# Mutating a nanobody against a bacterial metallo-beta-lactamase domain-containing protein

The target is a bacterial metallo-beta-lactamase domain-containing protein.

Target sequence: MEGHDLVIIDAGHTDTAVSTCLYVPSAGLLVGGDVVYNGIHVYLGETDLRTRRDWIETLDRIESLSPTAVVAGHKKPDNQDAPGIIAETRQYLRDFDELNRSTSTAHELYEAMLARHPDRANPGSLWEASNAVKKQP

Starting nanobody, numbered sequentially rather than by an antibody scheme: DVQLVESGGGLVQPGGSLRLSCAASESILGINVLAWYRQGPGEQRELVAVIVLSGIQLYADSVKGRFTISRDNAKNMVYLLMSNLRPEDTAVYYCNRLGGGPWGQGTQVTVSS

This is the structural model for those sequences.
């Protein structure tokens, strides 16, 4: 990838307070860092409804660049760097917000999310996020 | 919580070389994208180089051809080999995952004649 122009994108708050993406227009390559997850349960333990909404807006913005390959910071080793992981990350965030509203306990939310996303690795991240969002019963 | 500790900085003459090291407290196999950043006097922190677990390397234009990033996943190390250093490379250098914090102390590189 040497010799290509590199565009740095300030991605705002995602799974942590500050995130950055890199875009290589000549190669159609987006290096999404913590903004996108590929086959891994998304860490949401440090997020709230507003930051998850802002995260979705960031996903919409990077999707509009129409990348042909997307490198996630958190990735199942054998998965392809497919551009569709932007939409998959967005849907995960939407599912989490939906199921958080329709469940009472962390265990209920955890199980509901596992049922929706059975093939993602590292369910420990989901368990931590489920407990964080339900913490004040 | 992976802690990343930078080292290897120092005072060098223009045209000189340095190798920076970044030691992780835990395995870096779970961090797909690692990076070096730098912050010059009065400047904002800026991205210098990125390395993906797959081996993809990306560099800021200002350092392209002079700096080489590498990672040793078995030793939990990230490196930045800097050659043909210029006064404008003077900065505190940091390693982290792409996107940021928390930040370590960094390591100071000073290039002066």
């Amino acid at each position: 990838m040497e010799g290509h122009d590199l565009v740095i994108i300030d991605a705002g708050h995602t799974d942590t307070a500050v995130s950055t993406c890199l875009y290589v227009p000549s190669a159609g390559l987006l290096v999404g860092g913590d903004v996108v997850y590929n086959g891994i349960h998304v860490y949401l333990g440090e997020t709230d409804l507003r930051t998850r909404r802002d995260w979705i807006e960031t996903l919409d913005r990077i999707e509009s660049l129409s990348p042909t390959a997307v490198v996630a910071g958190h990735k199942k080793p054998d998965n392809q760097d497919a551009p569709g992981i932007i939409a998959e990350t967005r849907q995960y965030l939407r599912d989490f917000d939906e199921l958080n509203r329709s469940t009472s306990t962390a265990h209920e939310l955890y199980e509901a999310m596992l049922a929706r996303h059975p093939d993602r690795a590292n369910p420990g991240s989901l368990w931590e996020a489920s407990n964080a969002v339900k913490k004040q019963p | 919580d992976v802690q990343l500790v930078e080292s290897g900085g120092g005072l060098v003459q223009p045209g000189g070389s340095l190798r920076l090291s970044c030691a992780a407290s835990e395995s870096i196999l779970g961090i797909n994208v690692l990076a070096w950043y730098r912050q010059g006097p009065g400047e904002q922190r800026e991205l210098v180089a990125v390395i993906v677990l797959s081996g993809i390397q990306l560099y800021a234009d200002s350092v392209k051809g002079r700096f080489t990033i590498s990672r040793d996943n078995a030793k939990n190390m990230v490196y930045l080999l800097m050659s043909n250093l210029r006064p404008e490379d003077t900065a505190v250098y940091y390693c982290n995952r792409l996107g940021g914090g928390p930040w370590g102390q960094g390591t100071q590189v000073t290039v002066s004649s």

All structures and binding effects described here are computed, not measured.

## Step 1: N32I and L98F

In the binder, Asn32 of CDR1 hydrogen-bonds to the backbone of target Ala72 and Gly73, while Leu98 of CDR3 rests against target Leu22, Val31 and Gly33. The N32I/L98F variant's predicted affinity is far lower than that of the running best, the starting design.

No reliable binding arrangement emerges. Isoleucine cannot form asparagine's side-chain hydrogen bonds, which may matter, but the two mutations are not tested separately.

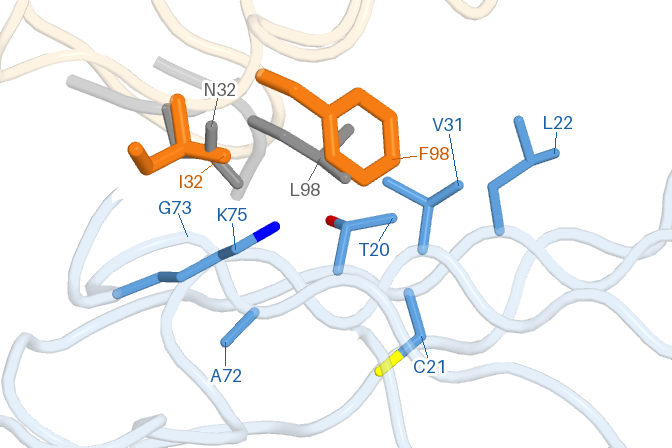
L98F and N32I, with old side chains gray, new ones orange, and target residues, including Leu22, Val31 and Gly73, blue. Only one of the repeated predictions is pictured each time, with dashes for its possible hydrogen bonds; some don't hold up in repeat predictions, and the text doesn't count them.

## Step 2: N32I and V33I

Both mutations fall in CDR1, where Asn32 meets target Ala72 and Gly73, and Val33 touches target Val31. With N32I and V33I, predicted binding comes out much weaker than for the running best.

The binder's placement is uncertain. Suspicion falls on N32I, shared with step 1: a branched, nonpolar side chain may be a poor partner for polar backbone.

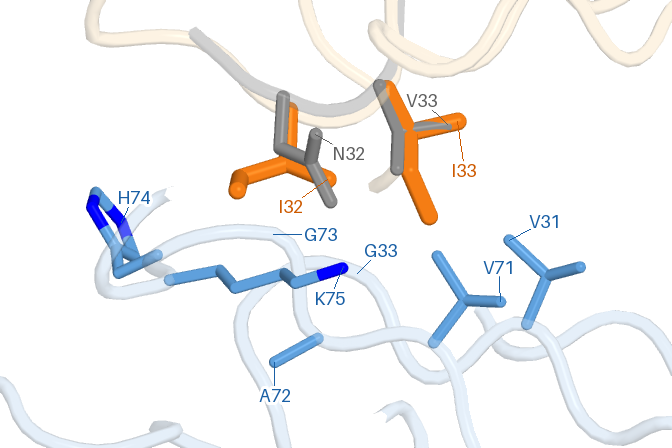
N32I and V33I, overlaid on the earlier design's pose, near target Val31, Ala72 and Gly73.

## Step 3: G30R, Y59F and G99I

Binder Gly30 in CDR1 has no consistent target contact, Tyr59 in CDR2 grazes target Leu6, and Gly99 in CDR3 skims target Val18, Ser19 and Thr20. For G30R, Y59F and G99I together, the direction of predicted binding is steeply downward.

The new contacts cannot be assigned. Replacing two glycines could restrict loop shapes, and binder Ile99 might crowd the target surface.

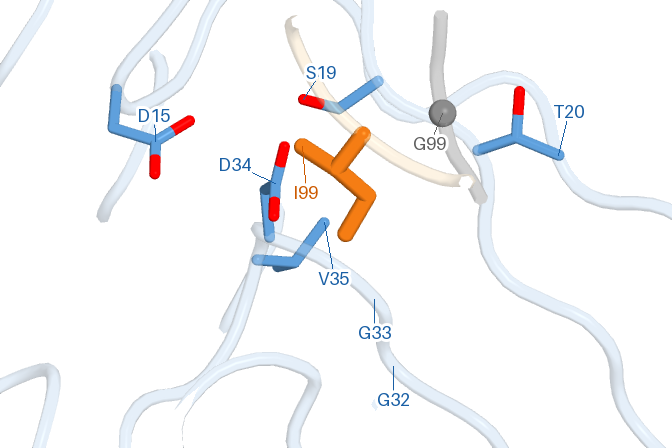
G99I, overlaid on the earlier design's pose, near target Ser19, Thr20 and Asp34.

## Step 4: L98M and G99Q

In CDR3, Leu98 covers target Leu22, Val31 and Gly33, and Gly99 lies lightly beside target Val18 to Thr20. If L98M and G99Q are introduced, the computed verdict for binding is severe impairment.

The variant finds no well-defined position. Methionine is hydrophobic but more flexible than leucine, and glutamine adds bulk where there may be little room. Either could be responsible.

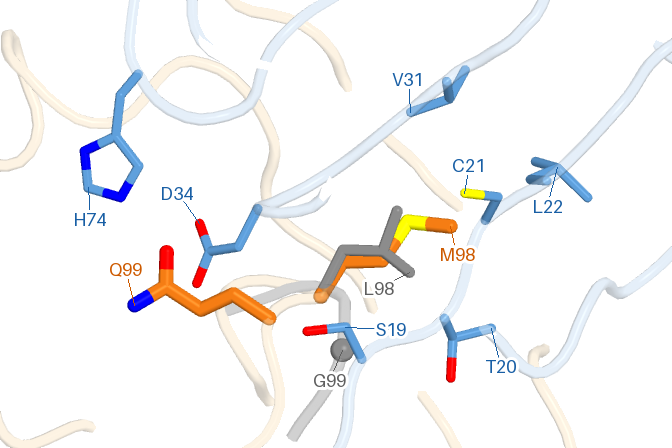
L98M and G99Q beside target Thr20, Leu22, Val31 and Asp34.

## Step 5: N32F, V52L and L98D

Binder Asn32 bonds to the target backbone, Val52 in CDR2 touches target Val71, and binder Leu98 meets target Leu22, Val31 and Gly33. What happens to modelled binding with N32F, V52L and L98D is that it drops sharply.

The complex is too uncertain to interpret. Placing aspartate's charge against a hydrophobic patch is a plausible cost, although the two enlarged side chains may contribute.

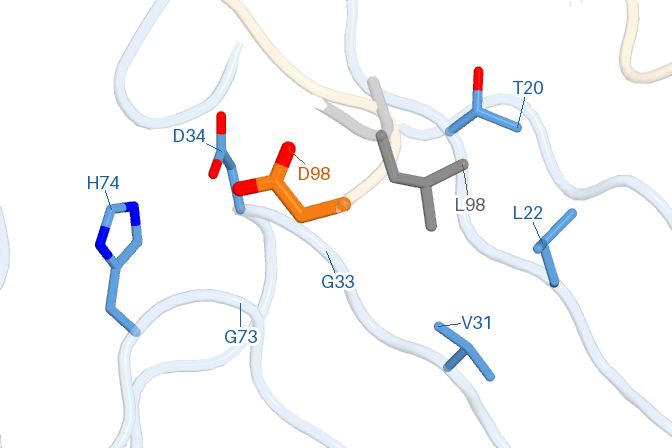
L98D among target Leu22, Val31, Gly33 and Asp34.

## Step 6: G30L, V33I and Y59T

Binder Gly30 has no regular partner, Val33 contacts target Val31, and binder Tyr59 only brushes target Leu6. Predicted engagement of the target by the G30L/V33I/Y59T variant intensifies, and it becomes the running best.

Binder Ile33 keeps target Val31 and also reaches Val71 and Gly73, although binder Leu98 loses touch with Val31. Binder Leu30 and Thr59 stay as peripheral as their predecessors. Isoleucine's extra carbon probably fills space between the target's valines, but no variant isolates its contribution.

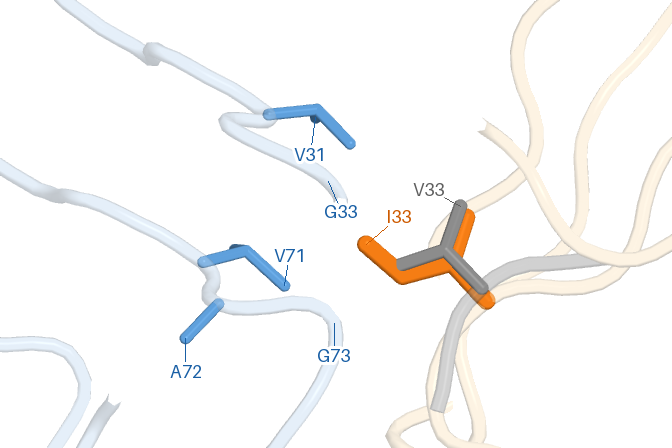
V33I next to target Val31, Val71 and Gly73.

## Step 7: N32Q and L98F

In the running best, Asn32 hydrogen-bonds to the backbone of target Ala72 and touches Gly73, while binder Leu98 leans on target Leu22. The N32Q/L98F variant's affinity is predicted to be higher than that of the running best, so both mutations carry forward.

Binder Gln32 gives up the hydrogen bond and lies along target Gly73 and Lys75. Binder Phe98 spans target Thr20, Leu22, Val31 and Gly33, suggesting that a broad ring covers this patch better than leucine does. L98F also appears in step 1, which points further toward N32I as the problem there, though the backgrounds differ.

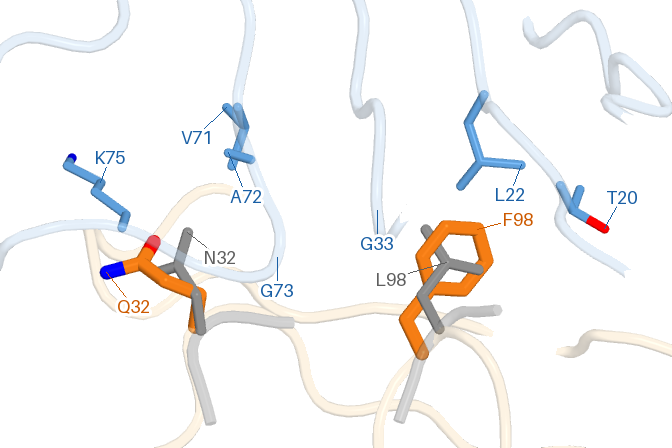
L98F and N32Q with target Thr20, Leu22, Gly73 and Lys75.

## Step 8: Q57N and L58E

In CDR2, Gln57 grazes target Met1, and Leu58 nestles against target Leu6 and Val24. With Q57N and L58E, computed binding comes out far weaker than for the running best.

Binder Asn57 has no stable contact, while Glu58 stays against the same hydrophobic pair. Binder Ile56 loses target Leu29, and binder Phe98 picks up target Cys21. The likely cost is partly burying a carboxylate among side chains that cannot compensate for its lost water.

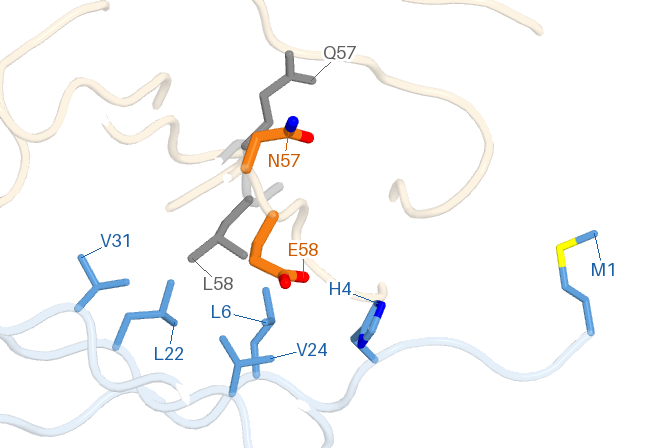
L58E and Q57N near target Met1, Leu6 and Val24.

## Step 9: I56V, R97P and F98I

Binder Ile56 in CDR2 contacts target Leu29. In CDR3, Arg97 forms a salt bridge with target Asp34, and Phe98 covers the patch around target Leu22. Under I56V, R97P and F98I, predicted binding heads sharply downward.

No dependable complex results. Proline removes the positive charge and constrains the backbone, while the other mutations shrink hydrophobic side chains, so several losses may add up.

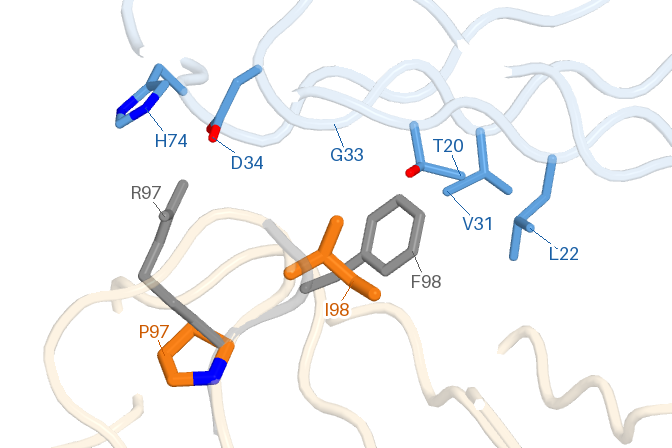
F98I and R97P, overlaid on the earlier design's pose, near target Leu22, Val31 and Asp34.

## Step 10: I33V, I56V and F98L

Binder Ile33 bridges target Val31 and Val71, Ile56 meets target Leu29, and Phe98 lies over the target's Leu22 patch. If I33V, I56V and F98L are introduced, the expected verdict for binding is major impairment.

Where this variant sits is unclear. Every replacement is still hydrophobic but smaller, which suggests that these side chains need enough volume to reach their partners.

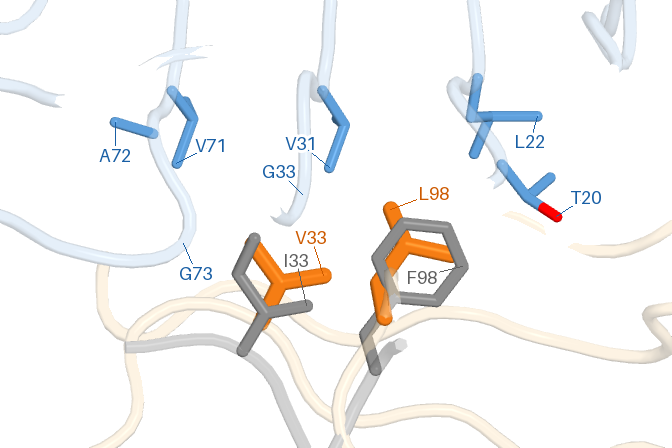
F98L and I33V facing target Leu22, Val31 and Val71.

## Step 11: Q32Y and I33L

In CDR1, Gln32 runs along target Gly73 and Lys75, and Ile33 touches target Val31 and Val71. What happens with Q32Y and I33L is that predicted binding falls far below that of the running best.

There are no trustworthy new contacts to inspect. Tyrosine may be too bulky here, or leucine, equal in size to isoleucine but differently branched, may fit the valines poorly.

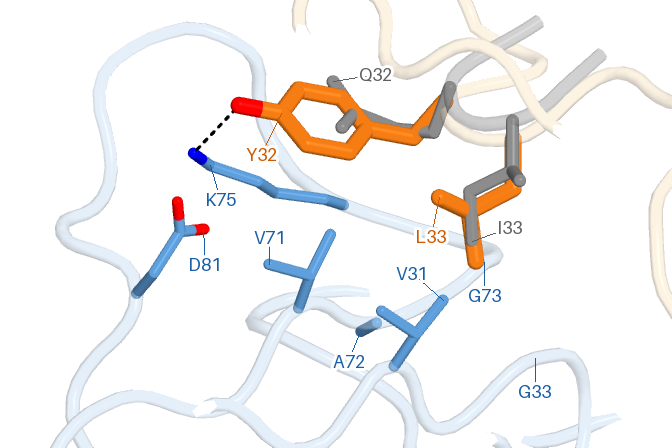
Q32Y and I33L beside target Val31, Val71, Gly73 and Lys75.

## Step 12: I33D, V52K and G99A

Binder Ile33 and Val52 both rest on target Val71, with Ile33 also reaching target Val31. Binder Gly99 just brushes target Asp34. Modelled engagement of the target by the I33D/V52K/G99A variant wanes drastically.

The binder has no settled orientation. Two charges now replace side chains that faced nonpolar strand residues, the most plausible explanation, although an effect of G99A cannot be excluded.

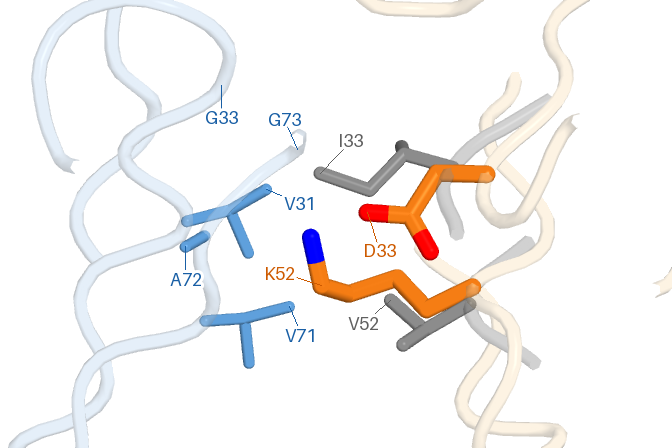
I33D and V52K, overlaid on the earlier design's pose, near target Val31 and Val71.

## Step 13: Q57R and F98L

Binder Gln57 makes glancing contact with target Met1, and binder Phe98 spreads across target Thr20, Leu22, Val31 and Gly33. Compared with that of the running best, the Q57R/F98L variant's predicted affinity is lower.

Binder Arg57 is just as marginal at the interface, whereas Leu98 retains only target Leu22, so losing the ring probably explains the decline. The steeper fall in step 10 hints that trimming binder Ile33, Ile56 or both carries a further cost.

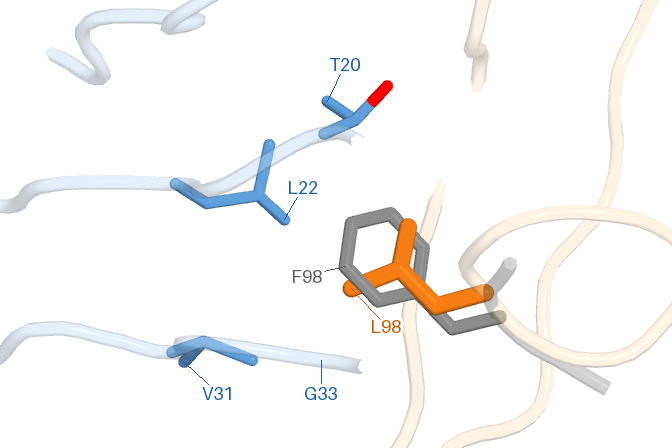
F98L against target Thr20, Leu22, Val31 and Gly33.

## Step 14: I56Y, L58P and F98W

Binder Ile56 touches target Leu29, Leu58 meets target Leu6 and Val24, and Phe98 occupies the target's Leu22 patch. With I56Y, L58P and F98W, predicted binding comes out about equal to that of the running best, which stays in place.

Binder Tyr56 keeps target Leu29, and Pro58 contacts target Leu22 and Val24. Binder Trp98 lies along target Thr20, Cys21 and Leu22, hydrogen-bonding to Thr20's backbone and side chain. Elsewhere, binder Ser54 gains a hydrogen bond to target Asp81, but binder Arg97 loses its salt bridge. The gains and losses may cancel.

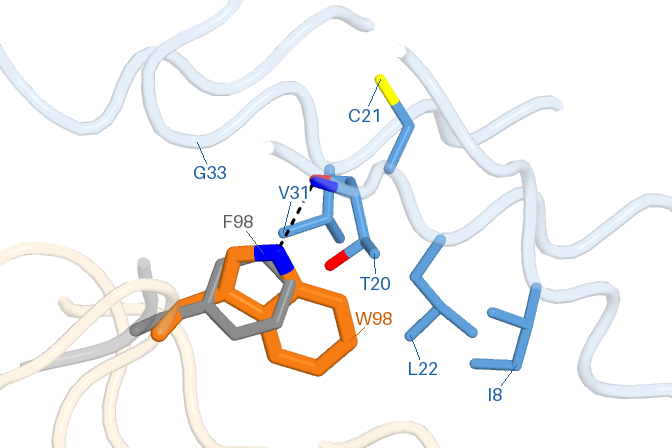
F98W alongside target Thr20, Cys21 and Leu22.

## Step 15: I33G and L58S

Binder Ile33 sits against target Val31 and Val71, and binder Leu58 against target Leu6 and Val24. For I33G with L58S, the computed direction of binding is strongly downward.

The binder adopts a different pose. Its Gly33 makes no lasting contact, while its Ser58 touches target Leu6 and hydrogen-bonds to the backbone of target Glu2. That bond apparently cannot make up for removing two hydrophobic anchors.

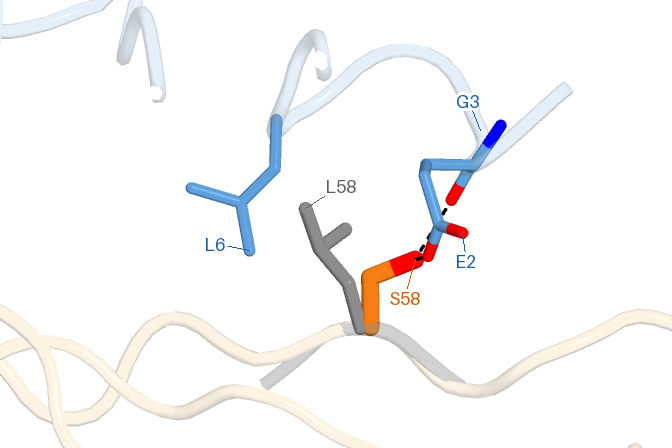
L58S, with the old binder overlaid on the new pose, near target Glu2, Gly3 and Leu6.

## Step 16: I56T and F98Y

Binder Ile56 leans on target Leu29, and binder Phe98 on target Thr20, Leu22, Val31 and Gly33. If I56T and F98Y are introduced, the predicted verdict for binding is heavy impairment.

Binder Tyr98 preserves the ring's contacts and adds hydrogen bonds to target Thr20, but binder Thr56 scarcely reaches target Leu29. The weakened hydrophobic contact may be responsible, or burying tyrosine's hydroxyl may cost more than its bonds return.

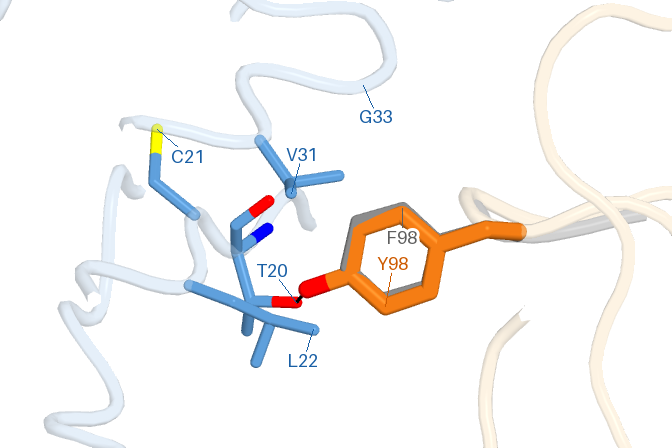
F98Y with target Thr20, Leu22, Val31 and Gly33.

## What this target wants from a binder

The overall best is the design from step 7, carrying G30L, N32Q, V33I, Y59T and L98F. It is predicted to bind far better than the start, with a confidently modelled interface.

Final sequence: DVQLVESGGGLVQPGGSLRLSCAASESILLIQILAWYRQGPGEQRELVAVIVLSGIQLTADSVKGRFTISRDNAKNMVYLLMSNLRPEDTAVYYCNRFGGGPWGQGTQVTVSS

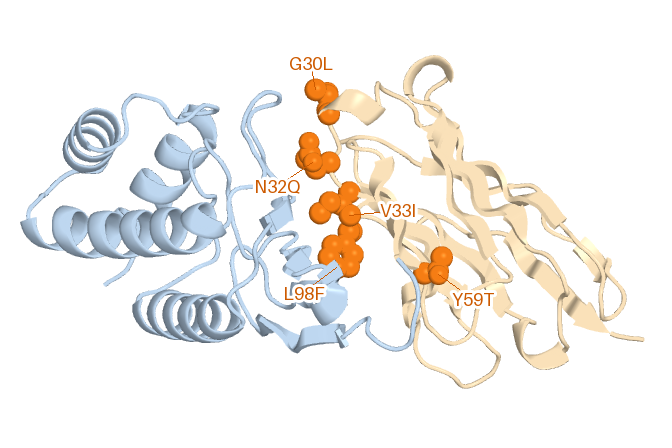
The whole final complex, with the target pale blue, the binder pale orange and side chains that differ from the start as orange spheres.

The predictions favor well-fitted hydrophobic side chains across the target's strands. Central are binder Ile33, against target Val31 and Val71, and an aromatic ring at binder position 98, over target Thr20, Leu22, Val31 and Gly33. Phenylalanine is best supported there, with tryptophan tolerated in one combination. Binder Leu47 and Val50 also cover target Leu22, while binder Val52, Ile56 and Leu58 meet target Val71, Leu29 and the Leu6/Val24 pair, respectively.

The favored polar residues are binder Gln32, beside target Gly73 and Lys75, and binder Arg97, paired with target Asp34. Binder positions 30, 57 and 59 make little direct contact.

The predictions disfavor variants that put charge at binder positions 33, 52, 58 or 98, shrink Ile33, Ile56 or Phe98, place isoleucine or an aromatic residue at 32, or replace Gly99. Each of these trends is inferred from combined mutations. Added hydrogen bonds bring no predicted gain in variants that also give up hydrophobic contact or the salt bridge.